# Shaping an antibody Fv against a BON domain-containing protein

The starting design is an antibody Fv, modelled against a BON domain-containing protein from a Caldilineaceae bacterium.

Target: MRWFGTNYADERLVIEAESALAEDVVLNDIGGLGVTSNKGIVSLIGTVNSERERNHAEDAVRNALQRASLKHEQIVNNLAIR

Starting design: VH: EVQLVESGPGLVKPSETLSLTCTVSRFIGSFPFDTWIRQPPGKGLEWIGGIDYSGSTYYSSWAKSRVTISVDTSKNQFSLKLSSVTAADTAVYYCARGSLVGGILIGGLRLWGQGTLVTVSS VL: DIQMTQSPSSLSASVGDRVTITCQSIKSINDEDLGWYQQKPGKAPKLLIYEADILKSGVPSRFSGSGSGTDFTLTISSLQPEDFATYYCAGWDSSTGVFTFGQGTKVEIK

Folding the sequences together gives this model.
Amino acid sequence: MRWFGTNYADERLVIEAESALAEDVVLNDIGGLGVTSNKGIVSLIGTVNSERERNHAEDAVRNALQRASLKHEQIVNNLAIR
Amino acid sequence: EVQLVESGPGLVKPSETLSLTCTVSRFIGSFPFDTWIRQPPGKGLEWIGGIDYSGSTYYSSWAKSRVTISVDTSKNQFSLKLSSVTAADTAVYYCARGSLVGGILIGGLRLWGQGTLVTVSS
Amino acid sequence: DIQMTQSPSSLSASVGDRVTITCQSIKSINDEDLGWYQQKPGKAPKLLIYEADILKSGVPSRFSGSGSGTDFTLTISSLQPEDFATYYCAGWDSSTGVFTFGQGTKVEIK
Repeated sequence: MRWFGTNYADERLVIEAESALAEDVVLNDIGGLGVTSNKGIVSLIGTVNSERERNHAEDAVRNALQRASLKHEQIVNNLAIR
Repeated sequence: EVQLVESGPGLVKPSETLSLTCTVSRFIGSFPFDTWIRQPPGKGLEWIGGIDYSGSTYYSSWAKSRVTISVDTSKNQFSLKLSSVTAADTAVYYCARGSLVGGILIGGLRLWGQGTLVTVSS
Repeated sequence: DIQMTQSPSSLSASVGDRVTITCQSIKSINDEDLGWYQQKPGKAPKLLIYEADILKSGVPSRFSGSGSGTDFTLTISSLQPEDFATYYCAGWDSSTGVFTFGQGTKVEIK
């Protein structure tokens, strides 16, 4: 019997997601972008200038986590539009 | 994208202190590891040292006696001071940012400044 | 400080060649602490590969990393004109808190 539910490296998820946002060339200079993760639920917080930027930020994070082969439960996009 | 920009004097006299500042254009990052690297003309990269999010400092063995790295979070800046310089300290100086948590450098040095040449000359 | 030795120090190659660069550390380092960097003349270094084998976003798939312990390899499967540069391995020694670059490998056009 497999003994576990899924173990998540929440700090690793945060670092990878933050790096994706920090390096992204499409996102404008906007206040307070942040990432939290709890048990593989990766939350994006802060403000962006449009729904297009909001969706782009989520895609950038999703792609970065996939390239790093990082297991996660879901991405919750809590970015507000200014 | 987050940008790092080095600033400071391009010319320093022997025996004086080289002083540089790196400005980070915006904040994103839970576990910053802010570092300095140099490259003498025509030579390879040489790590100097860094400072983590808790304020702990880390130095290469040659740097321990001559280097101080500090951070000013209110200005999104971190700084390098290298004392008692000689011609051997002539180099391009880069600032860079990685992530350090639990003693592990995760993801390498992802963000780099463009570099600034510092010449030590009498 | 941990010593990182690259081989070769330089090489000449043609577009389309397979290029292999090795990095050897004097003591074992964790895969998570090994990275590869590319530097073109007059430019800052760029991270290519972290944790020994993870490609950074935007890095072409012709680049790959492998190895563990003391021996690591960067491979370019089919060299392109934009790949002529100097490549550095670098490692973090978590036991001492020291980051070290290898000596570099210059890849030149033949």

Numbering is sequential along each chain, and binder residues carry the prefix VH or VL. Every structure and binding effect here is a model prediction, not an experimental finding.

The Fv sits along a target helix running from E11 to E23. VH F31, S99, V101 and I106 surround target I15, while VH I28 lies against target E18, L21, A22 and L33. Salt bridges join VH R110 to target E16, VL E51 to target R12, and VL K56 to target E23. Each step is compared with the parent sequence, the best design up to that point.

## VH F31->N and VL E51->D

Are these changes bad news for binding? Yes, predicted binding suffers. VH F31 in CDR-H1 covers target E11 and I15, whereas the small, polar asparagine only grazes I15. VL D51 in CDR-L2 keeps the salt bridge to target R12, so lost nonpolar cover is the likelier cause.

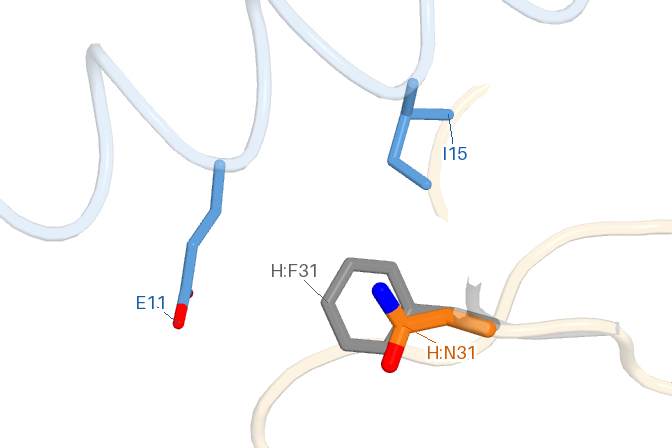
VH F31->N beside target E11 and I15, with the old side chain gray, the new one orange and target residues blue. The close-ups each come from a single predicted structure, whose polar contacts are dashed; the discussion ignores those that don't recur across predictions.

## VH I28->V and VH I106->W

Would this pair set the binder back? Yes, predicted binding worsens greatly, and no reliable pose emerges. Valine shortens the side chain lying against target E18, L21, A22 and L33. Tryptophan adds bulk where CDR-H3 meets target R12 and I15. Either could spoil the fit.

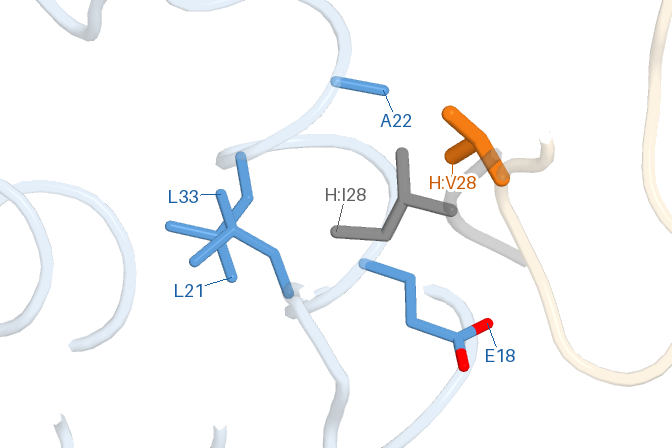
VH I28->V, laid onto the parent's pose, with target E18, L21, A22 and L33.

## VH S99->D and VL Y50->D

Is predicted binding lower or higher after these changes? Much lower, and the binder cannot be placed with confidence. In the parent, VH S99 rests on target I15 and VL Y50 hydrogen-bonds to target E16. Aspartates would put negative charge beside a nonpolar side chain and an acid, both plausibly unfavorable.

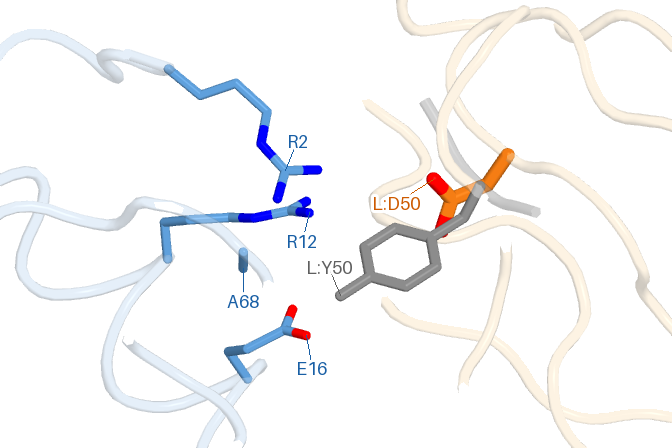
VL Y50->D with target R2, R12, E16 and A68.

## VH G29->R and VH F31->Y

Is this variant likely to gain or lose affinity? It is predicted to gain. VH G29 only brushes target E18, while arginine reaches a hydrogen bond with target S19. Tyrosine preserves the aromatic cover on target E11 and I15.

Contacts elsewhere in CDR-H1 also move. VH F27 takes over target E18 and L21 from VH I28, and VH R26 bonds to the backbone of target G31. The benefit may come from this reseating as well as from either side chain. Both changes enter the parent sequence.

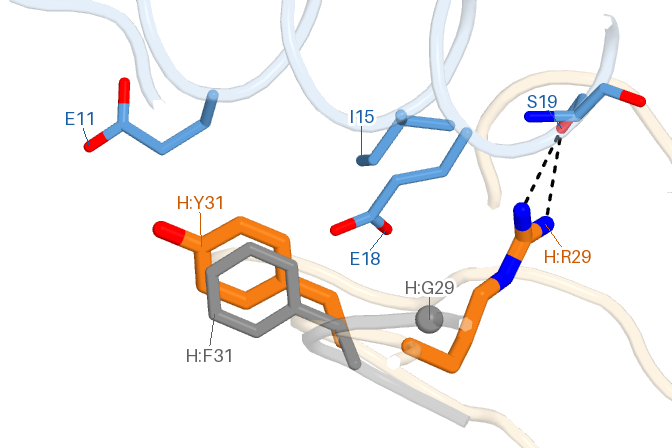
VH F31->Y and VH G29->R with target E11, I15, E18 and S19.

## VH F27->P and VL Y50->L

Suppose these changes are introduced: is binding predicted to drop? Yes, steeply. Proline gives up the ring's contacts with target E18, L21, A22 and I30, and leucine cannot make tyrosine's hydrogen bond to target E16. VH R26 also loses its backbone bond, perhaps because the neighboring proline constrains the loop.

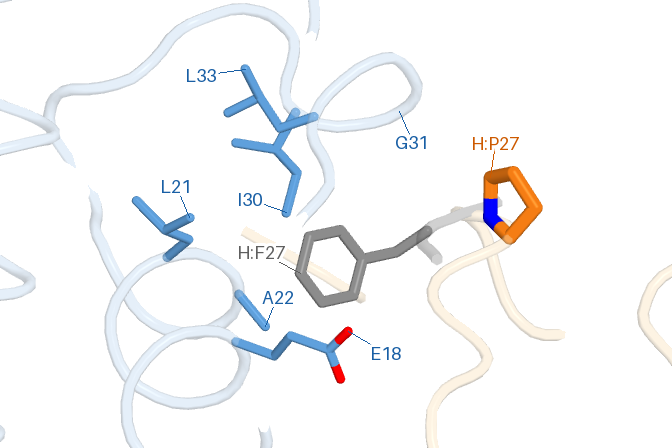
VH F27->P with target E18, L21, A22, I30, G31 and L33.

## VH R29->Q and VL E32->L

Is the predicted effect on affinity enhancing, neutral or detrimental? Strongly enhancing. VH Q29 gives up arginine's bond to target S19 and lightly touches target E18 and A22. In CDR-L1, VL L32 trades a salt bridge with target R12 for packing against target R2.

Meanwhile VH R110 picks up the bond to target S19, and VH F27 extends to target L33. A better fit for these neighbors may outweigh the lost polar contacts, though neither change can be credited alone. Both are carried forward.

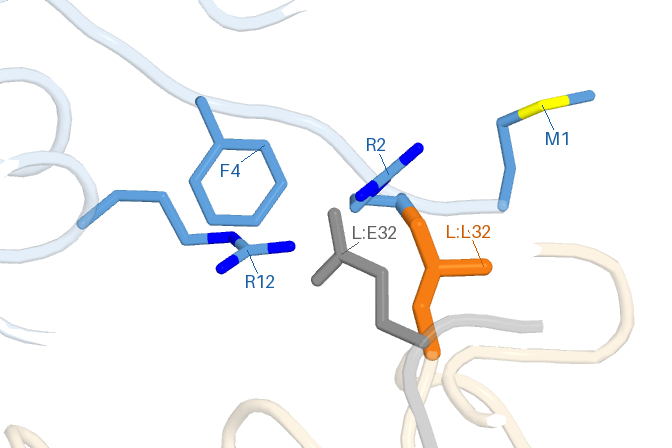
VL E32->L with target M1, R2, F4 and R12.

## VL L32->G and VL Y50->F

Do these changes spell trouble for binding? No, the prediction is about level. Glycine drops the contact with target R2, and phenylalanine, lacking a hydroxyl, drops the hydrogen bond to target E16. Neither contact seems essential, which suggests that VL L32's packing does not explain the previous gain. The parent sequence stays.

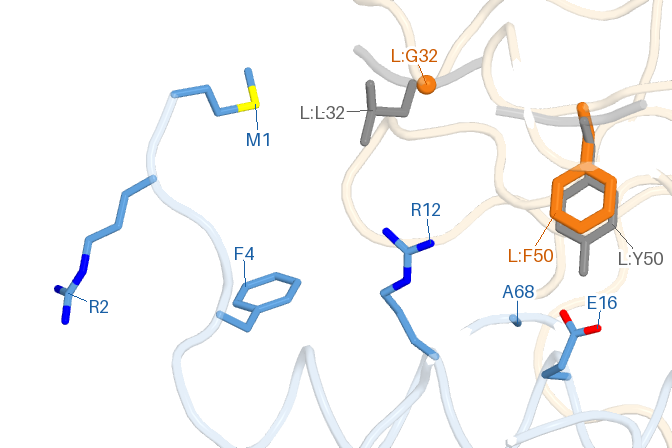
VL Y50->F and VL L32->G with target M1, R2, F4, R12, E16 and A68.

## VL N30->K and VL E51->R

Would this pair be a move backward? Yes, predicted binding worsens. Neither residue at VL 30 makes a lasting target contact. VL E51, however, bridges target R2 and R12 in the parent, and arginine replaces that attraction with positive charge near R12. Repulsion is the likely cost, and VH R110 also loses its bond to target S19.

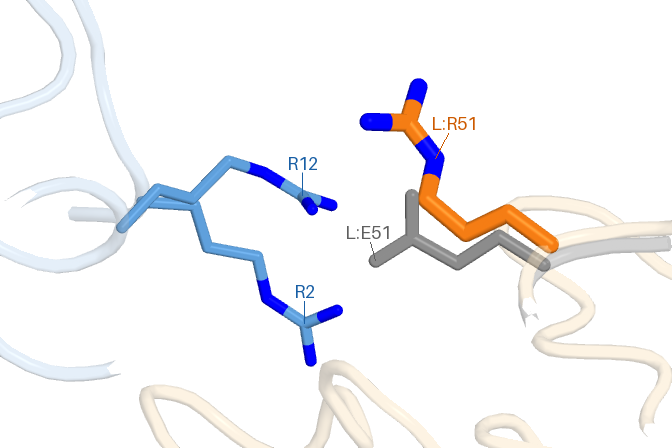
VL E51->R with target R2 and R12.

## VH Y31->F and VL E51->W

Does predicted binding end up lower or higher? Far lower. VH F31 still covers target E11 and I15, but VL W51 leaves target R2 and R12 to lie against target A68 and L70. The binder moves, and VH F27 loses target L33. The new nonpolar contacts appear a poor exchange for the salt bridges, though the missing tyrosine hydroxyl may also matter.

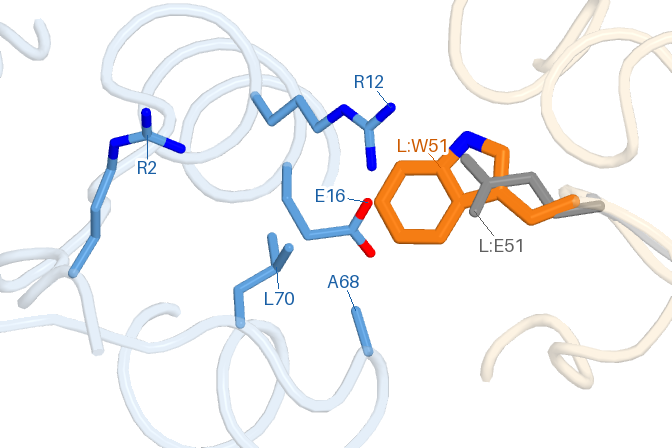
VL E51->W with target R2, R12, E16, A68 and L70.

## VH R26->F and VL Y50->K

Should we expect this variant to gain or lose affinity? It is expected to lose a great deal. VH F26 still touches target G31 but cannot hydrogen-bond to its backbone as arginine does. VL K50 forms a salt bridge with target E16, yet VL E51 now sits close to that same acid, and VL K56 loses target E23. A new charge pair can evidently come at a cost to its neighbors.

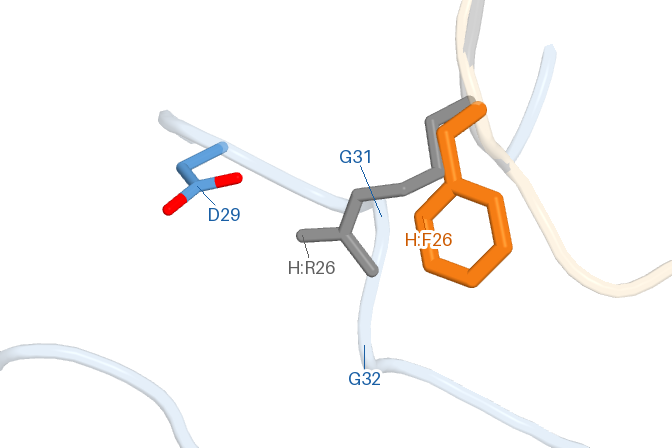
VH R26->F with target D29, G31 and G32.

## VH I28->T and VL E51->W

With these changes in place, is binding predicted to fall? Yes, sharply, leaving no trustworthy pose. VH I28 only skims target E18 and L33 in the parent, although a polar threonine could alter the loop's shape. Tryptophan again removes the acid that pairs with target R2 and R12, a plausible shared cause with the previous VL W51 variant.

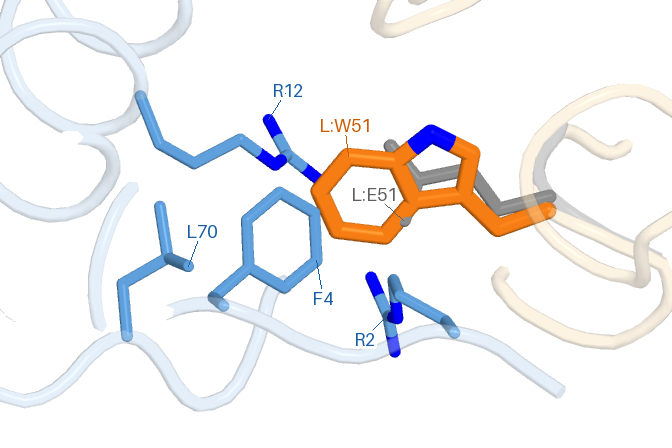
VL E51->W, laid onto the parent's pose, with target R2, F4, R12 and L70.

## VH Q29->N and VH Y31->H

Does the model class this pair as enhancing, neutral or detrimental? Strongly detrimental. The shorter VH N29 brushes target I15 and E18 instead of E18 and A22. The smaller, more polar ring of VH H31 keeps target I15 but loses E11. VH R26 switches from target G31 to N28, and VH F27 leaves target E18, suggesting that the loop slips from its favored seat.

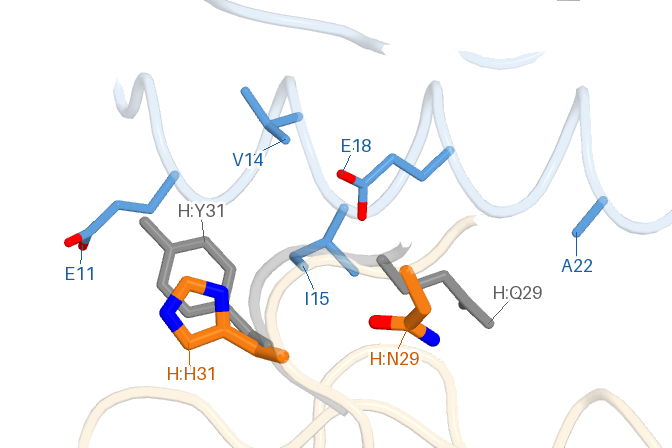
VH Y31->H and VH Q29->N with target E11, V14, I15, E18 and A22.

## VH Y31->M and VL E51->T

Is this bad news for binding? Yes, predicted binding suffers badly. Flexible methionine fails to hold tyrosine's place on target E11 and I15, and neutral threonine gives up the salt bridges to target R2 and R12. Added contacts from VL Y50 to target E16 and VL I54 to target A68 apparently cannot compensate.

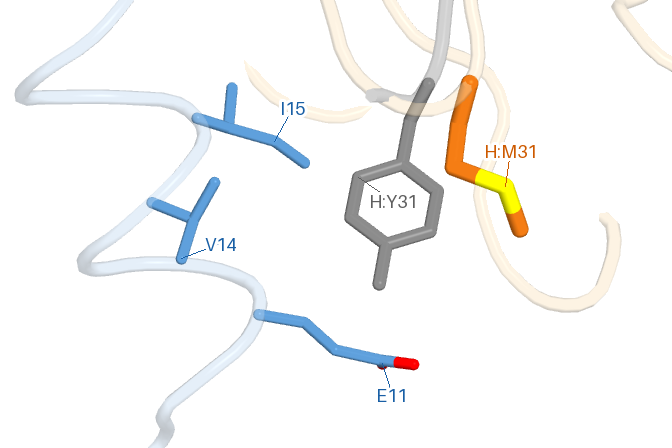
VH Y31->M with target E11, V14 and I15.

## VH R26->D and VH Y31->L

Would the binder lose ground here? Yes, a lot, by the prediction. Aspartate loses the backbone bond to target G31, and leucine hardly reaches target E11 and I15. The binder repositions, pulling VH F27 off target L21 and VH I106 off target I15. As with methionine, nonpolar character alone seems no substitute for a broad ring.

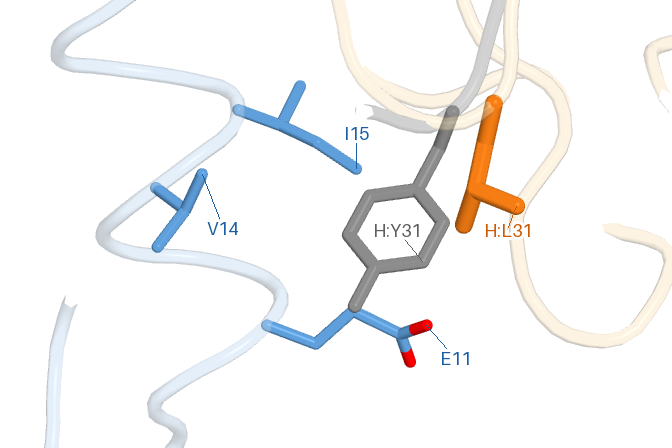
VH Y31->L with target E11, V14 and I15.

## VH Q29->E and VH I106->V

Is modelled binding lower or higher with this pair? Lower. VH V106 keeps target R12 and I15 and adds W3. VH E29 loses the light touch on target A22 and grazes target E18, where like charges might repel. The contacts give no firm explanation.

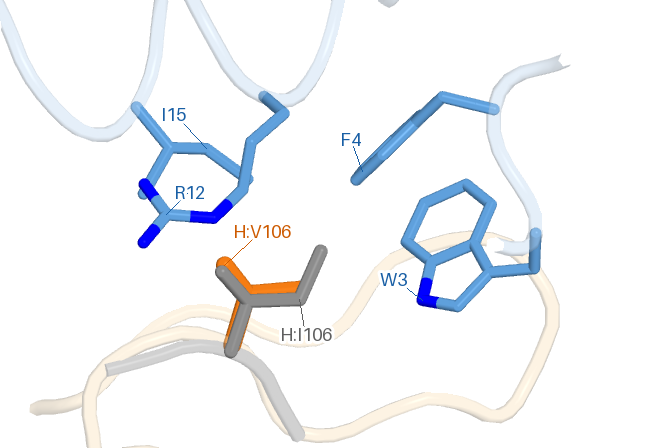
VH I106->V with target W3, F4, R12 and I15.

## VH F27->K and VH S99->R

Is affinity likely to be gained or lost? The model predicts a large loss. VH R99 keeps target I15 and adds a salt bridge to E18 and a hydrogen bond to S19. Lysine, however, abandons VH F27's patch of target E18, L21, A22, I30 and L33, and VH R26 lets go of target G31. That largely nonpolar patch probably matters more than the new polar contacts.

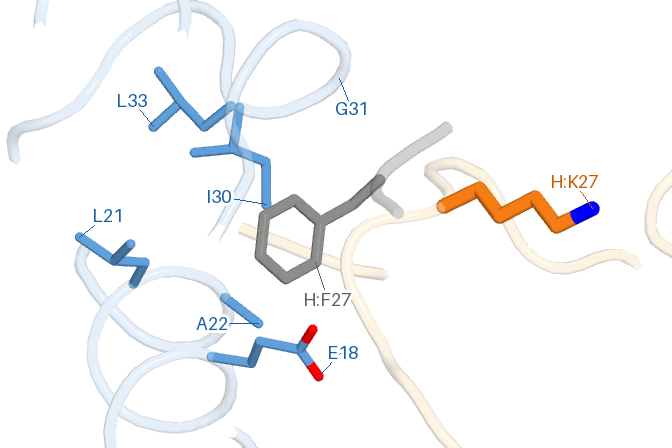
VH F27->K with target E18, L21, A22, I30, G31 and L33.

## VH Q29->K and VH S30->Y

If these changes are made, is binding predicted to drop? Yes, by a wide margin. Lysine turns a light contact with target E18 into a salt bridge. But VH S30 holds that glutamate through backbone and side-chain hydrogen bonds, which vanish as tyrosine lies against target V14 and T36. VH R26 also leaves target G31, so the loop may have lost its anchoring.

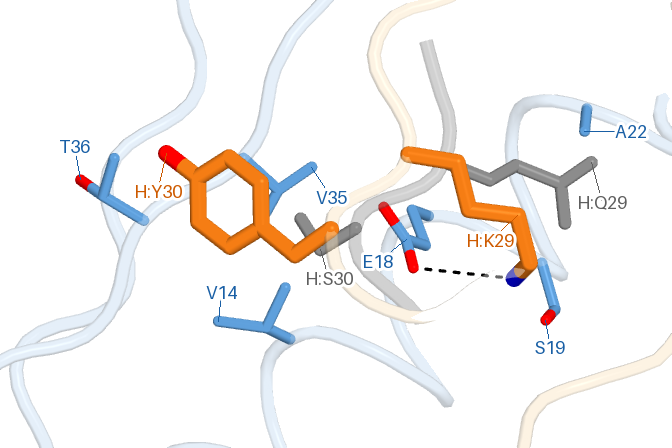
VH S30->Y and VH Q29->K with target V14, E18, S19, A22, V35 and T36.

## The resulting design

The best design differs from the start by VH G29->Q, VH F31->Y and VL E32->L. Its predicted binding is far better, and its interface is modelled with confidence.

Final design: VH: EVQLVESGPGLVKPSETLSLTCTVSRFIQSYPFDTWIRQPPGKGLEWIGGIDYSGSTYYSSWAKSRVTISVDTSKNQFSLKLSSVTAADTAVYYCARGSLVGGILIGGLRLWGQGTLVTVSS VL: DIQMTQSPSSLSASVGDRVTITCQSIKSINDLDLGWYQQKPGKAPKLLIYEADILKSGVPSRFSGSGSGTDFTLTISSLQPEDFATYYCAGWDSSTGVFTFGQGTKVEIK

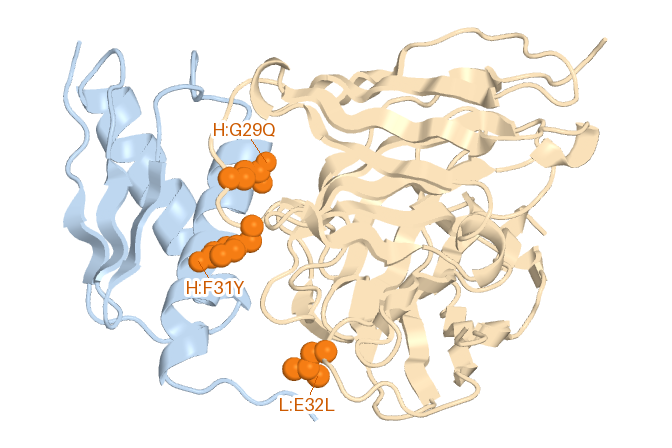
The whole final complex, with the target pale blue, the binder pale orange and side chains that differ from the start as orange spheres.

## What this target wants

Since the changes come in pairs, preferences at single positions are inferences. The predictions favor a well-seated CDR-H1, with aromatic rings at VH F27, over target L21, A22, I30 and L33, and at VH Y31, over target E11 and I15. They also favor VH R26 bonding to the backbone of target G31, a small hydrogen-bonding VH S30 at target E18, and glutamine at VH 29. In CDR-H3, VH S99 and I106 complete the cover on target I15.

Charges are best matched locally: an acid at VL 51 for target R2 and R12, and bases at VH 110 and VL 56 for target E16 and E23. VL 32 tolerates leucine or glycine, and VL 50 tolerates tyrosine or phenylalanine, at least in the pairing tried.

The predictions argue against removing the rings at VH 27, VH 31 or VL 50, losing the negative charge at VL 51, or adding a salt bridge at the expense of the contacts that seat CDR-H1.